Biochemist: The target is phosphoribosylglycinamide formyltransferase from the Terrabacteria group: MTPEETAVLDRLRAVCLALPEVEERESHGEPTWFIRGKRTLAMFSSHHHGKRLGFWCPAPEGVQELRMEQDPDVFYRPPYVGVHGWLGVNLDAGPDWEDVEEIVRDAYLKVAPKTLAARLA

The starting antibody Fv, numbered sequentially along each chain, is: VH: QVQLQQSGPRLVRPSQTLSLTCAISGDSVTKTGVAWSWIRQSPSRGLEWLGRTRYNDEWKNEYAVSVKSRITVNPDTSRNQFTLQLNSVTPEDTALYYCARQRRWSVSWRFAYWGQGTLVTVSS VL: QSALTQPASVSGSPGQSITISCTGTSSDVVSPDLVTWYQQHPDKAPKVLLYYVKFRPSGVSSRFSGSKSGNTASLTISGLQAEDQADYHCSSPGRGNRYVFGGGTKLTVL

This is the structural model for those sequences.
């Protein structure tokens, strides 16, 4: 990984690990964050393998299309999981990290058990 | 601390243009990831989103279908403000007008910051 | 015409629980998961009460809770208090990059 990719990864890692019962492990060659070791919160996407630098995450029904319509340079349909409504987030554009925190929080609220999601209140 | 301060006339005659201004402090009108909206409220129609402007390398606007032919929302970067212009008003445009900021990347699109409101009466 | 339908008014006595509904048409609302509730006291701007159906911003009492079933979101106020007398609005992103409010509900505390 390049120094720029490592800096983005470290910052995304901090955002994800701040949420209740989130763990990191490698999945498909990339750092990935899971809730209670089972439910995928986010997957890092590096420039390696022809991908955009950023992450993929679950999204509520309809949100993938909504965000892509609003900001197509930032949001995209990721390969493989995009058919299931996941959202790709391009971080090469120098993201506002407050926005990244909200995106990751929304992914958490989508997939977390209700008892864990309630702790975010 | 983000604050929105509204100004503009409270009485407008039918067929004229309603113009309101929203001055922004504690934030920039060019901030990415937000949108600057106008919302109005009347007893008969409740809250009604009218339109917004947003900046991402260029200005983009979205307008409610009901007013799309008559509305313009304009940013003013030099004064850090944005304006509403609603053309050809009728008494049905009488309402309490709010400006508001939304964070456009939040899935809820919620409006956490609102101006104080301006009651505009459209009457001869 | 609003794609989100709320009752025009509800009433309750102090200490009771009340529920306000917000029902969307499936064709005009992007996702039922994206409902935001606002509380509005007289002569004040609306204040975010709940977002993403059920999550409270910091500073909002746990007496306010939210849920959904199908295309209907519900706001429940438990332990009703005099200061809860206000207008309550639901809202959601609409198609075509629009934003939609419900018609509003006036809550009277008896």
């Amino acid at each position: 990984m390049t120094p720029e990719e490592t800096a983005v990864l470290d910052r995304l890692r901090a955002v994800c690990l701040a949420l209740p019962e989130v763990e990191e492990r490698e999945s498909h060659g990339e750092p990935t964050w899971f809730i209670r070791g089972k439910r995928t919160l986010a997957m890092f996407s590096s420039h390696h393998h022809g991908k955009r630098l950023g992450f993929w995450c679950p999204a509520p029904e309809g949100v993938q299309e909504l965000r892509m319509e609003q900001d197509p340079d930032v949001f995209y349909r990721p390969p493989y999981v995009g058919v299931h409504g996941w959202l790709g987030v391009n971080l090469d554009a120098g993201p506002d990290w407050e926005d990244v925190e909200e995106i990751v929080r929304d992914a958490y609220l989508k997939v977390a058990p209700k008892t864990l999601a309630a702790r975010l209140a | 601390q983000v604050q929105l301060q509204q100004s503009g006339p409270r009485l407008v005659r039918p067929s004229q243009t309603l113009s309101l201004t929203c001055a922004i402090s504690g934030d920039s009108v060019t901030k990415t990831g937000v949108a600057w909206s106008w919302i109005r409220q009347s007893p008969s129609r409740g809250l009604e989103w009218l339109g917004r402007t947003r900046y991402n390398d260029e200005w983009k606007n979205e307008y409610a279908v009901s007013v799309k032919s008559r509305i313009t929302v304009n940013p003013d970067t030099s004064r850090n403000q944005f304006t509403l212009q609603l053309n050809s008003v009728t008494p049905e445009d009488t309402a309490l007008y709010y400006c508001a900021r939304q964070r456009r990347w939040s899935v809820s699109w919620r409006f956490a910051y609102w101006g104080q409101g301006t009651l505009v009466t459209v009457s001869s | 015409q609003s794609a989100l339908t709320q009752p025009a008014s509800v009433s309750g006595s102090p200490g009771q629980s009340i529920t306000i509904s917000c029902t969307g048409t499936s064709s005009d609302v992007v996702s039922p998961d994206l409902v935001t509730w606002y509380q509005q006291h007289p002569d004040k701007a609306p204040k975010v009460l709940l977002y993403y159906v059920k999550f409270r911003p910091s500073g909002v009492s746990s007496r306010f809770s939210g849920s959904k079933s199908g295309n209907t979101a519900s706001l429940t106020i438990s332990g009703l208090q005099a200061e809860d007398q206000a207008d309550y609005h639901c809202s959601s992103p609409g198609r075509g990059n629009r934003y939609v409010f419900g018609g509003g509900t006036k809550l009277t505390v008896l």

Structural biologist: All the structures and outcomes here are computed predictions, untested by experiment.

Biochemist: How would you label heavy tryptophan 109 to tyrosine: beneficial, detrimental or neutral?

Structural biologist: Neutral, by prediction, so the parent sequence, our best so far, stays unchanged. In CDR-H3, Trp109 rests against target Gln70. Tyrosine keeps that contact, hydrogen bonds to the same residue and reaches target Leu66, yet either aromatic ring seems to serve.

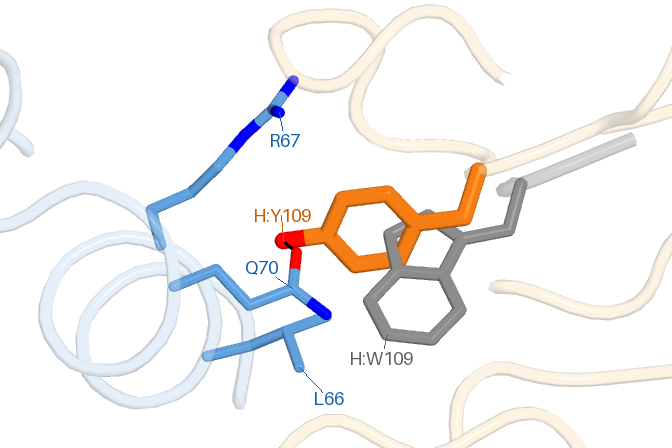
Heavy tryptophan 109 (gray) to tyrosine (orange), with target Leu66, Arg67 and Gln70 in blue. The close-ups each come from a single predicted structure, whose polar contacts are dashed; the discussion ignores those that don't recur across predictions.

Biochemist: Light phenylalanine 55 to isoleucine: good idea or bad idea for binding?

Structural biologist: Neither, really. Predicted binding holds steady, and phenylalanine stays. This CDR-L2 position keeps its contact with target Leu109 but loses Ala117. New contacts from light Pro32 and Asp33 to the target's Pro60–Glu61 loop may compensate.

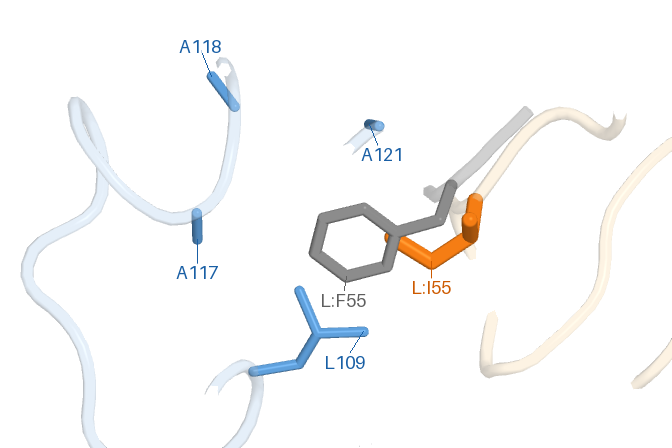
Light phenylalanine 55 to isoleucine, with target Leu109, Ala117, Ala118 and Ala121.

Biochemist: Does the heavy tryptophan 105 to isoleucine variant retain less affinity than the parent sequence?

Structural biologist: Yes, it is predicted to retain less. In CDR-H3, Trp105 lies against target Asp71, Val74, Phe75 and Asp99, while its backbone hydrogen bonds to target Arg67. The variant cannot be placed reliably, but a small branched side chain probably covers too little of that surface.

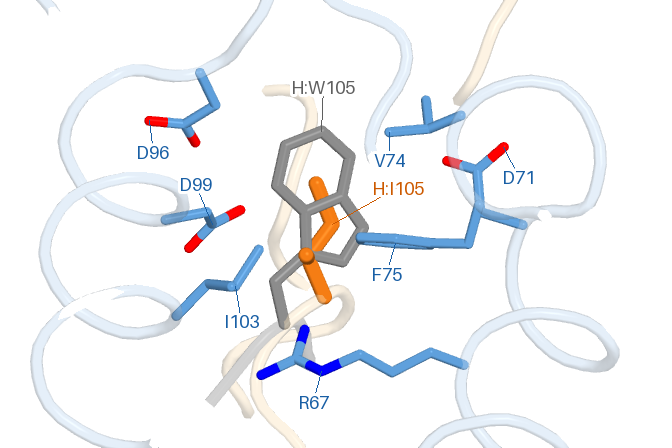
Heavy tryptophan 105 to isoleucine, with target Arg67, Asp71, Val74, Phe75 and Asp99.

Biochemist: Could heavy tryptophan 105 to methionine weaken the interaction?

Structural biologist: Yes, it is expected to, and the binding geometry is again uncertain. Flexible methionine falls short as isoleucine does, suggesting that the site needs a broad ring as well as hydrophobicity. Tryptophan stays.

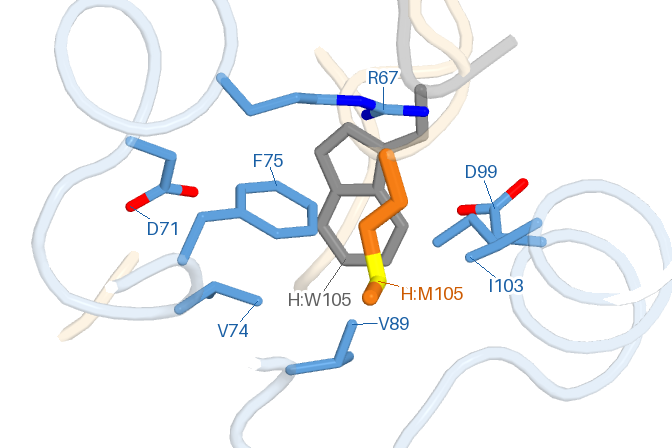
Heavy tryptophan 105 to methionine, with target Asp71, Val74, Phe75 and Asp99.

Biochemist: Is heavy serine 106 to valine beneficial, detrimental or neutral?

Structural biologist: Detrimental, in the prediction. Ser106 in CDR-H3 hydrogen bonds to target Glu102. Valine has no hydroxyl to offer that carboxylate, a plausible cause, though there is no dependable structure to confirm it.

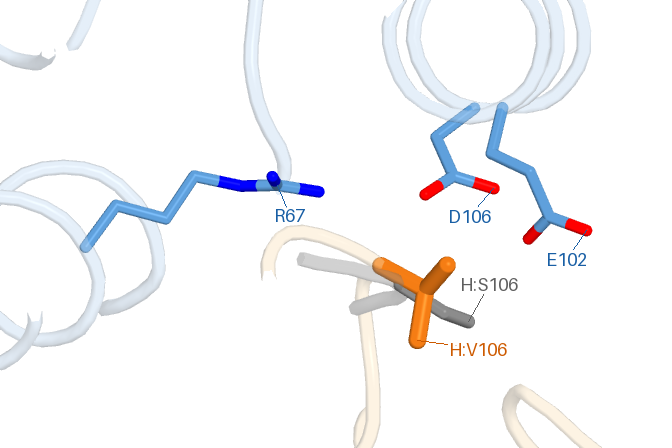
Heavy serine 106 to valine, with target Arg67, Glu102 and Asp106.

Biochemist: Is heavy arginine 104 to isoleucine a good idea or a bad one?

Structural biologist: A good one: predicted affinity rises, and this becomes the parent sequence. The CDR-H3 arginine gives up a salt bridge with target Asp71, while isoleucine settles against target Gln70 and makes a backbone hydrogen bond to it. Heavy Trp109 also gains a hydrogen bond to that glutamine, and heavy Ser106 packs against target Glu102. A better fit across the loop may outweigh the lost charge pair.

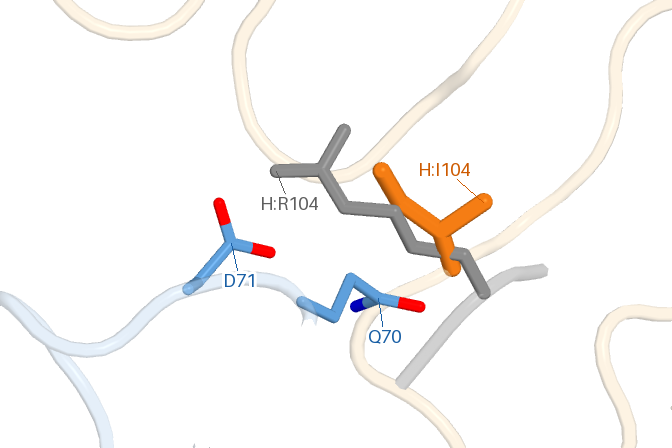
Heavy arginine 104 to isoleucine, with target Gln70 and Asp71.

Biochemist: Does light valine 30 to histidine leave less affinity than the parent sequence has?

Structural biologist: Yes, computed affinity is lower, so valine stays. In CDR-L1, Val30 touches target Gly62 and Leu66. Histidine hydrogen bonds to that glycine's backbone and contacts target Glu65 and Leu66. However, heavy Ile104 loses its packing against target Gln70, as does light Tyr52 against target Asp106 and Leu109. The larger ring may unsettle the wider interface.

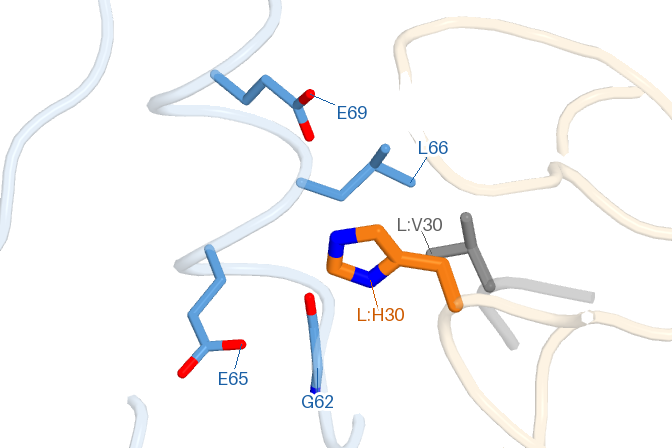
Light valine 30 to histidine, with target Gly62, Glu65, Leu66 and Glu69.

Biochemist: Might heavy arginine 54 to histidine weaken binding?

Structural biologist: Yes, predicted binding is far weaker, so arginine is kept. From CDR-H2, Arg54 lies against target Gln70, hydrogen bonds to its backbone and forms a salt bridge with target Asp71. The variant's placement is unresolved, but histidine is shorter and mostly uncharged, so it probably cannot do the same work.

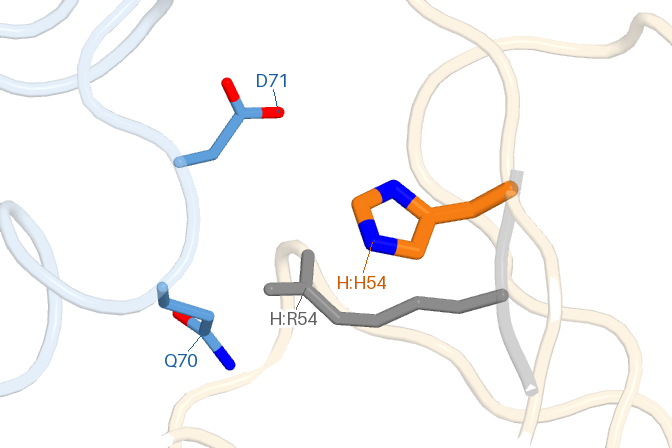
Heavy arginine 54 to histidine, with target Gln70 and Asp71.

Biochemist: Which label fits heavy serine 106 to glutamine: beneficial, detrimental or neutral?

Structural biologist: Strongly detrimental, as modelled. Serine both touches and hydrogen bonds to target Glu102, whereas glutamine yields no trustworthy arrangement. Together with valine, this suggests that the position needs a side chain that is small as well as polar. Serine stays.

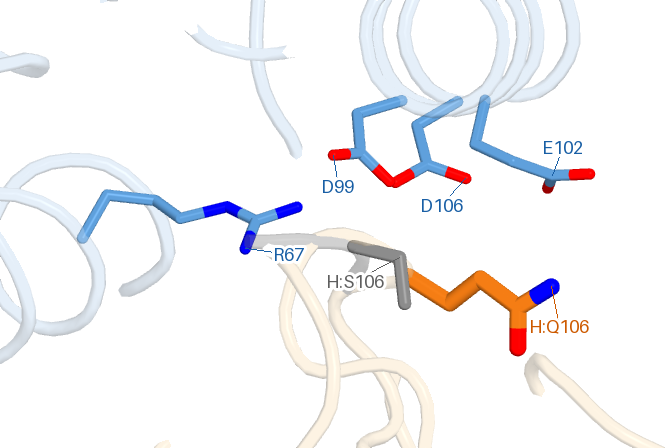
Heavy serine 106 to glutamine, with target Arg67, Asp99, Glu102 and Asp106.

Biochemist: Heavy aspartate 57 to lysine: good or bad for binding?

Structural biologist: Good. Predicted affinity rises, and the mutation joins the parent sequence. Asp57 in CDR-H2 sits near target Asp73, and lysine turns that likely repulsion into a salt bridge. Heavy Asn56 also gains a hydrogen bond to target Asp73, light Pro93 meets target Leu66, and the backbone of light Gly96 bonds to target Glu69, although light Ser31 loses its bond to the backbone of target Glu61.

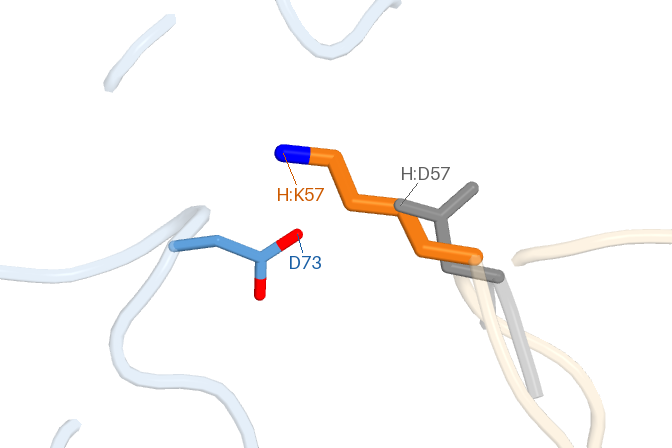
Heavy aspartate 57 to lysine, with target Asp73.

Biochemist: Does the light glycine 96 to arginine variant hold less affinity than the parent sequence?

Structural biologist: Yes, it is expected to hold less, so glycine stays. The backbone hydrogen bond from this CDR-L3 position to target Glu69 disappears, and arginine only grazes that glutamate despite its opposite charge. Glycine may allow a backbone shape that arginine disfavors.

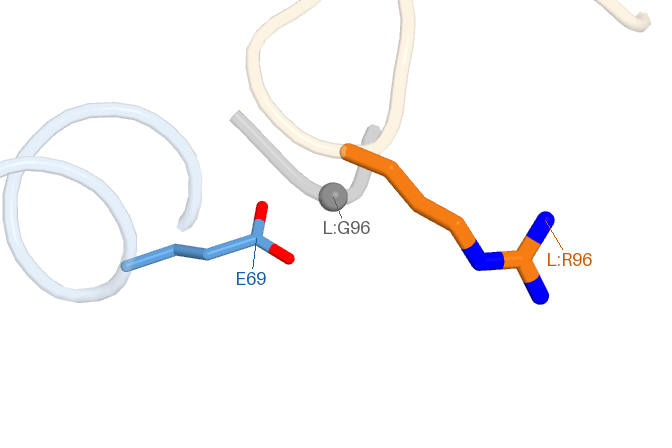
Light glycine 96 to arginine, with target Glu69.

Biochemist: Could light leucine 34 to tryptophan weaken the interaction?

Structural biologist: Yes, the predicted loss is large, and leucine remains. Leu34 in CDR-L1 sits against target Val63. Tryptophan may be too bulky there, though the modelled complex is too uncertain to show it.

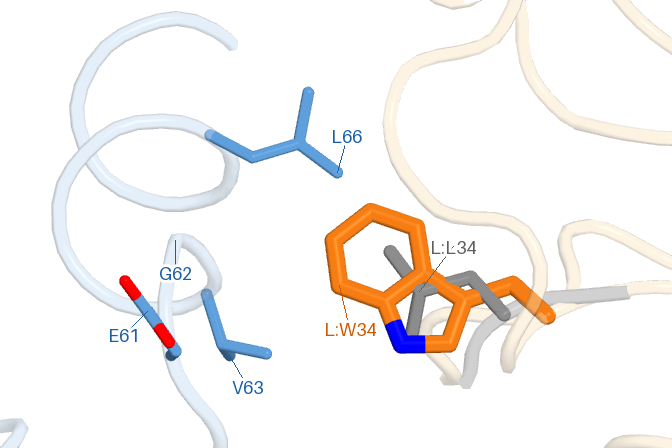
Light leucine 34 to tryptophan, with target Glu61, Gly62, Val63 and Leu66.

Biochemist: Would you call light aspartate 33 to tyrosine beneficial, detrimental or neutral?

Structural biologist: Detrimental, by prediction, so aspartate stays. In CDR-L1, Asp33 hardly reaches target Pro60. Tyrosine packs against it, and CDR-H3 gains contacts too. But heavy Arg54 and Lys60 lose their salt bridges with target Asp71, and heavy Asn56 loses its hydrogen bond to target Asp73. Those losses probably outweigh the gains.

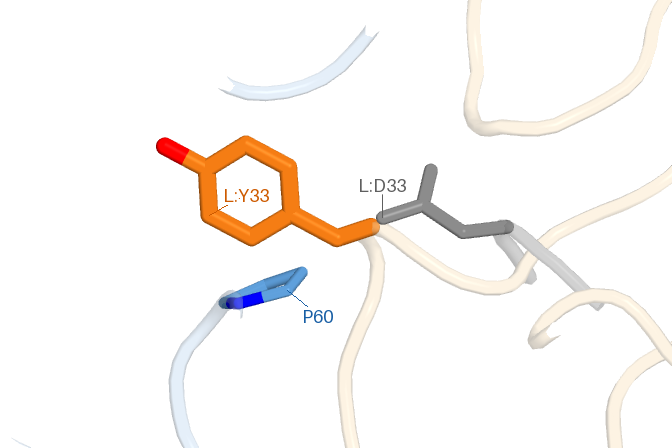
Light aspartate 33 to tyrosine, with target Pro60.

Biochemist: Light lysine 54 to aspartate: good idea or bad idea?

Structural biologist: Good idea. Computed affinity rises, and the mutation is carried forward. Lys54 in CDR-L2 has no consistent partner, whereas aspartate forms a salt bridge with target Lys114. Light Tyr52 gains contact with target Lys110, and light Phe55 with target Leu120, so the complementary charge may draw this loop closer.

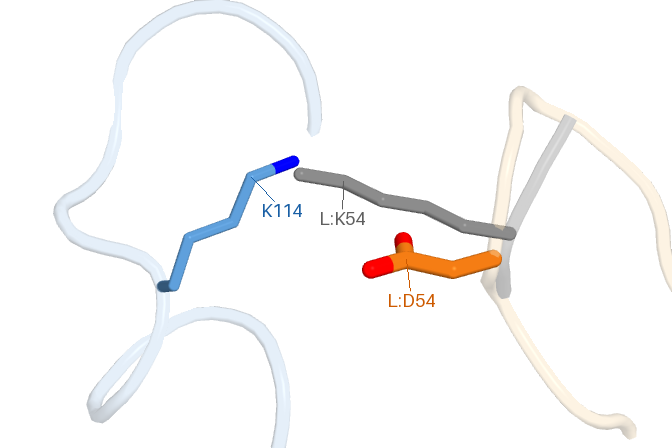
Light lysine 54 to aspartate, with target Lys114 and the old binder laid onto the new pose.

Biochemist: Which variant is best overall?

Structural biologist: The one combining heavy arginine 104 to isoleucine, heavy aspartate 57 to lysine and light lysine 54 to aspartate. It is predicted to bind far better than the starting antibody, with a confidently modelled interface. Its sequence is: VH: QVQLQQSGPRLVRPSQTLSLTCAISGDSVTKTGVAWSWIRQSPSRGLEWLGRTRYNKEWKNEYAVSVKSRITVNPDTSRNQFTLQLNSVTPEDTALYYCARQRIWSVSWRFAYWGQGTLVTVSS VL: QSALTQPASVSGSPGQSITISCTGTSSDVVSPDLVTWYQQHPDKAPKVLLYYVDFRPSGVSSRFSGSKSGNTASLTISGLQAEDQADYHCSSPGRGNRYVFGGGTKLTVL

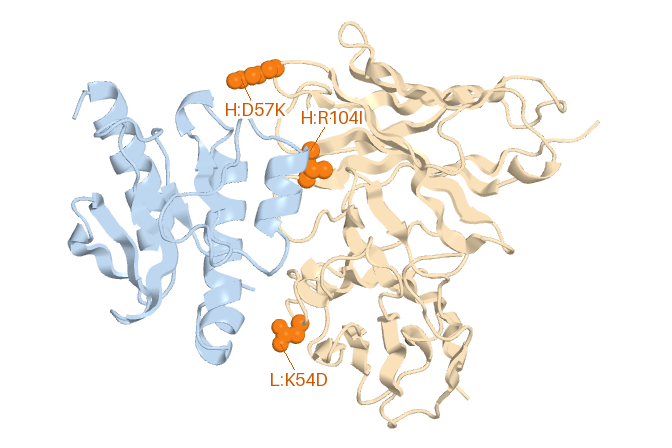
The whole final complex, with the target pale blue, the binder pale orange and side chains that differ from the start as orange spheres.

Biochemist: What does this target want from a binder?

Structural biologist: The predictions favor a closely fitted CDR-H3: a broad aromatic ring at heavy 105 against target Val74 and Phe75, a small hydroxyl at heavy 106 for target Glu102, and isoleucine over arginine at heavy 104 beside target Gln70.

They also favor locally complementary charges. Heavy Arg54, Lys57 and Lys60 meet target Asp71 and Asp73, while heavy Arg103 and Arg110 meet target Glu98, Asp99 and Glu102. Light 54 does better as an acid, facing target Lys114. Moderately sized aliphatic side chains suit light 30 and 34, against target Leu66 and Val63. There is some freedom at heavy 109, which accepts tyrosine, and at light 55, which tolerates isoleucine in the starting antibody.

The predictions disfavor bulky rings at light 30, 33 and 34, arginine in place of light Gly96, histidine at heavy 54, and shrinking heavy Trp105 or enlarging heavy Ser106. A new local contact can be a poor trade when established ones elsewhere are lost.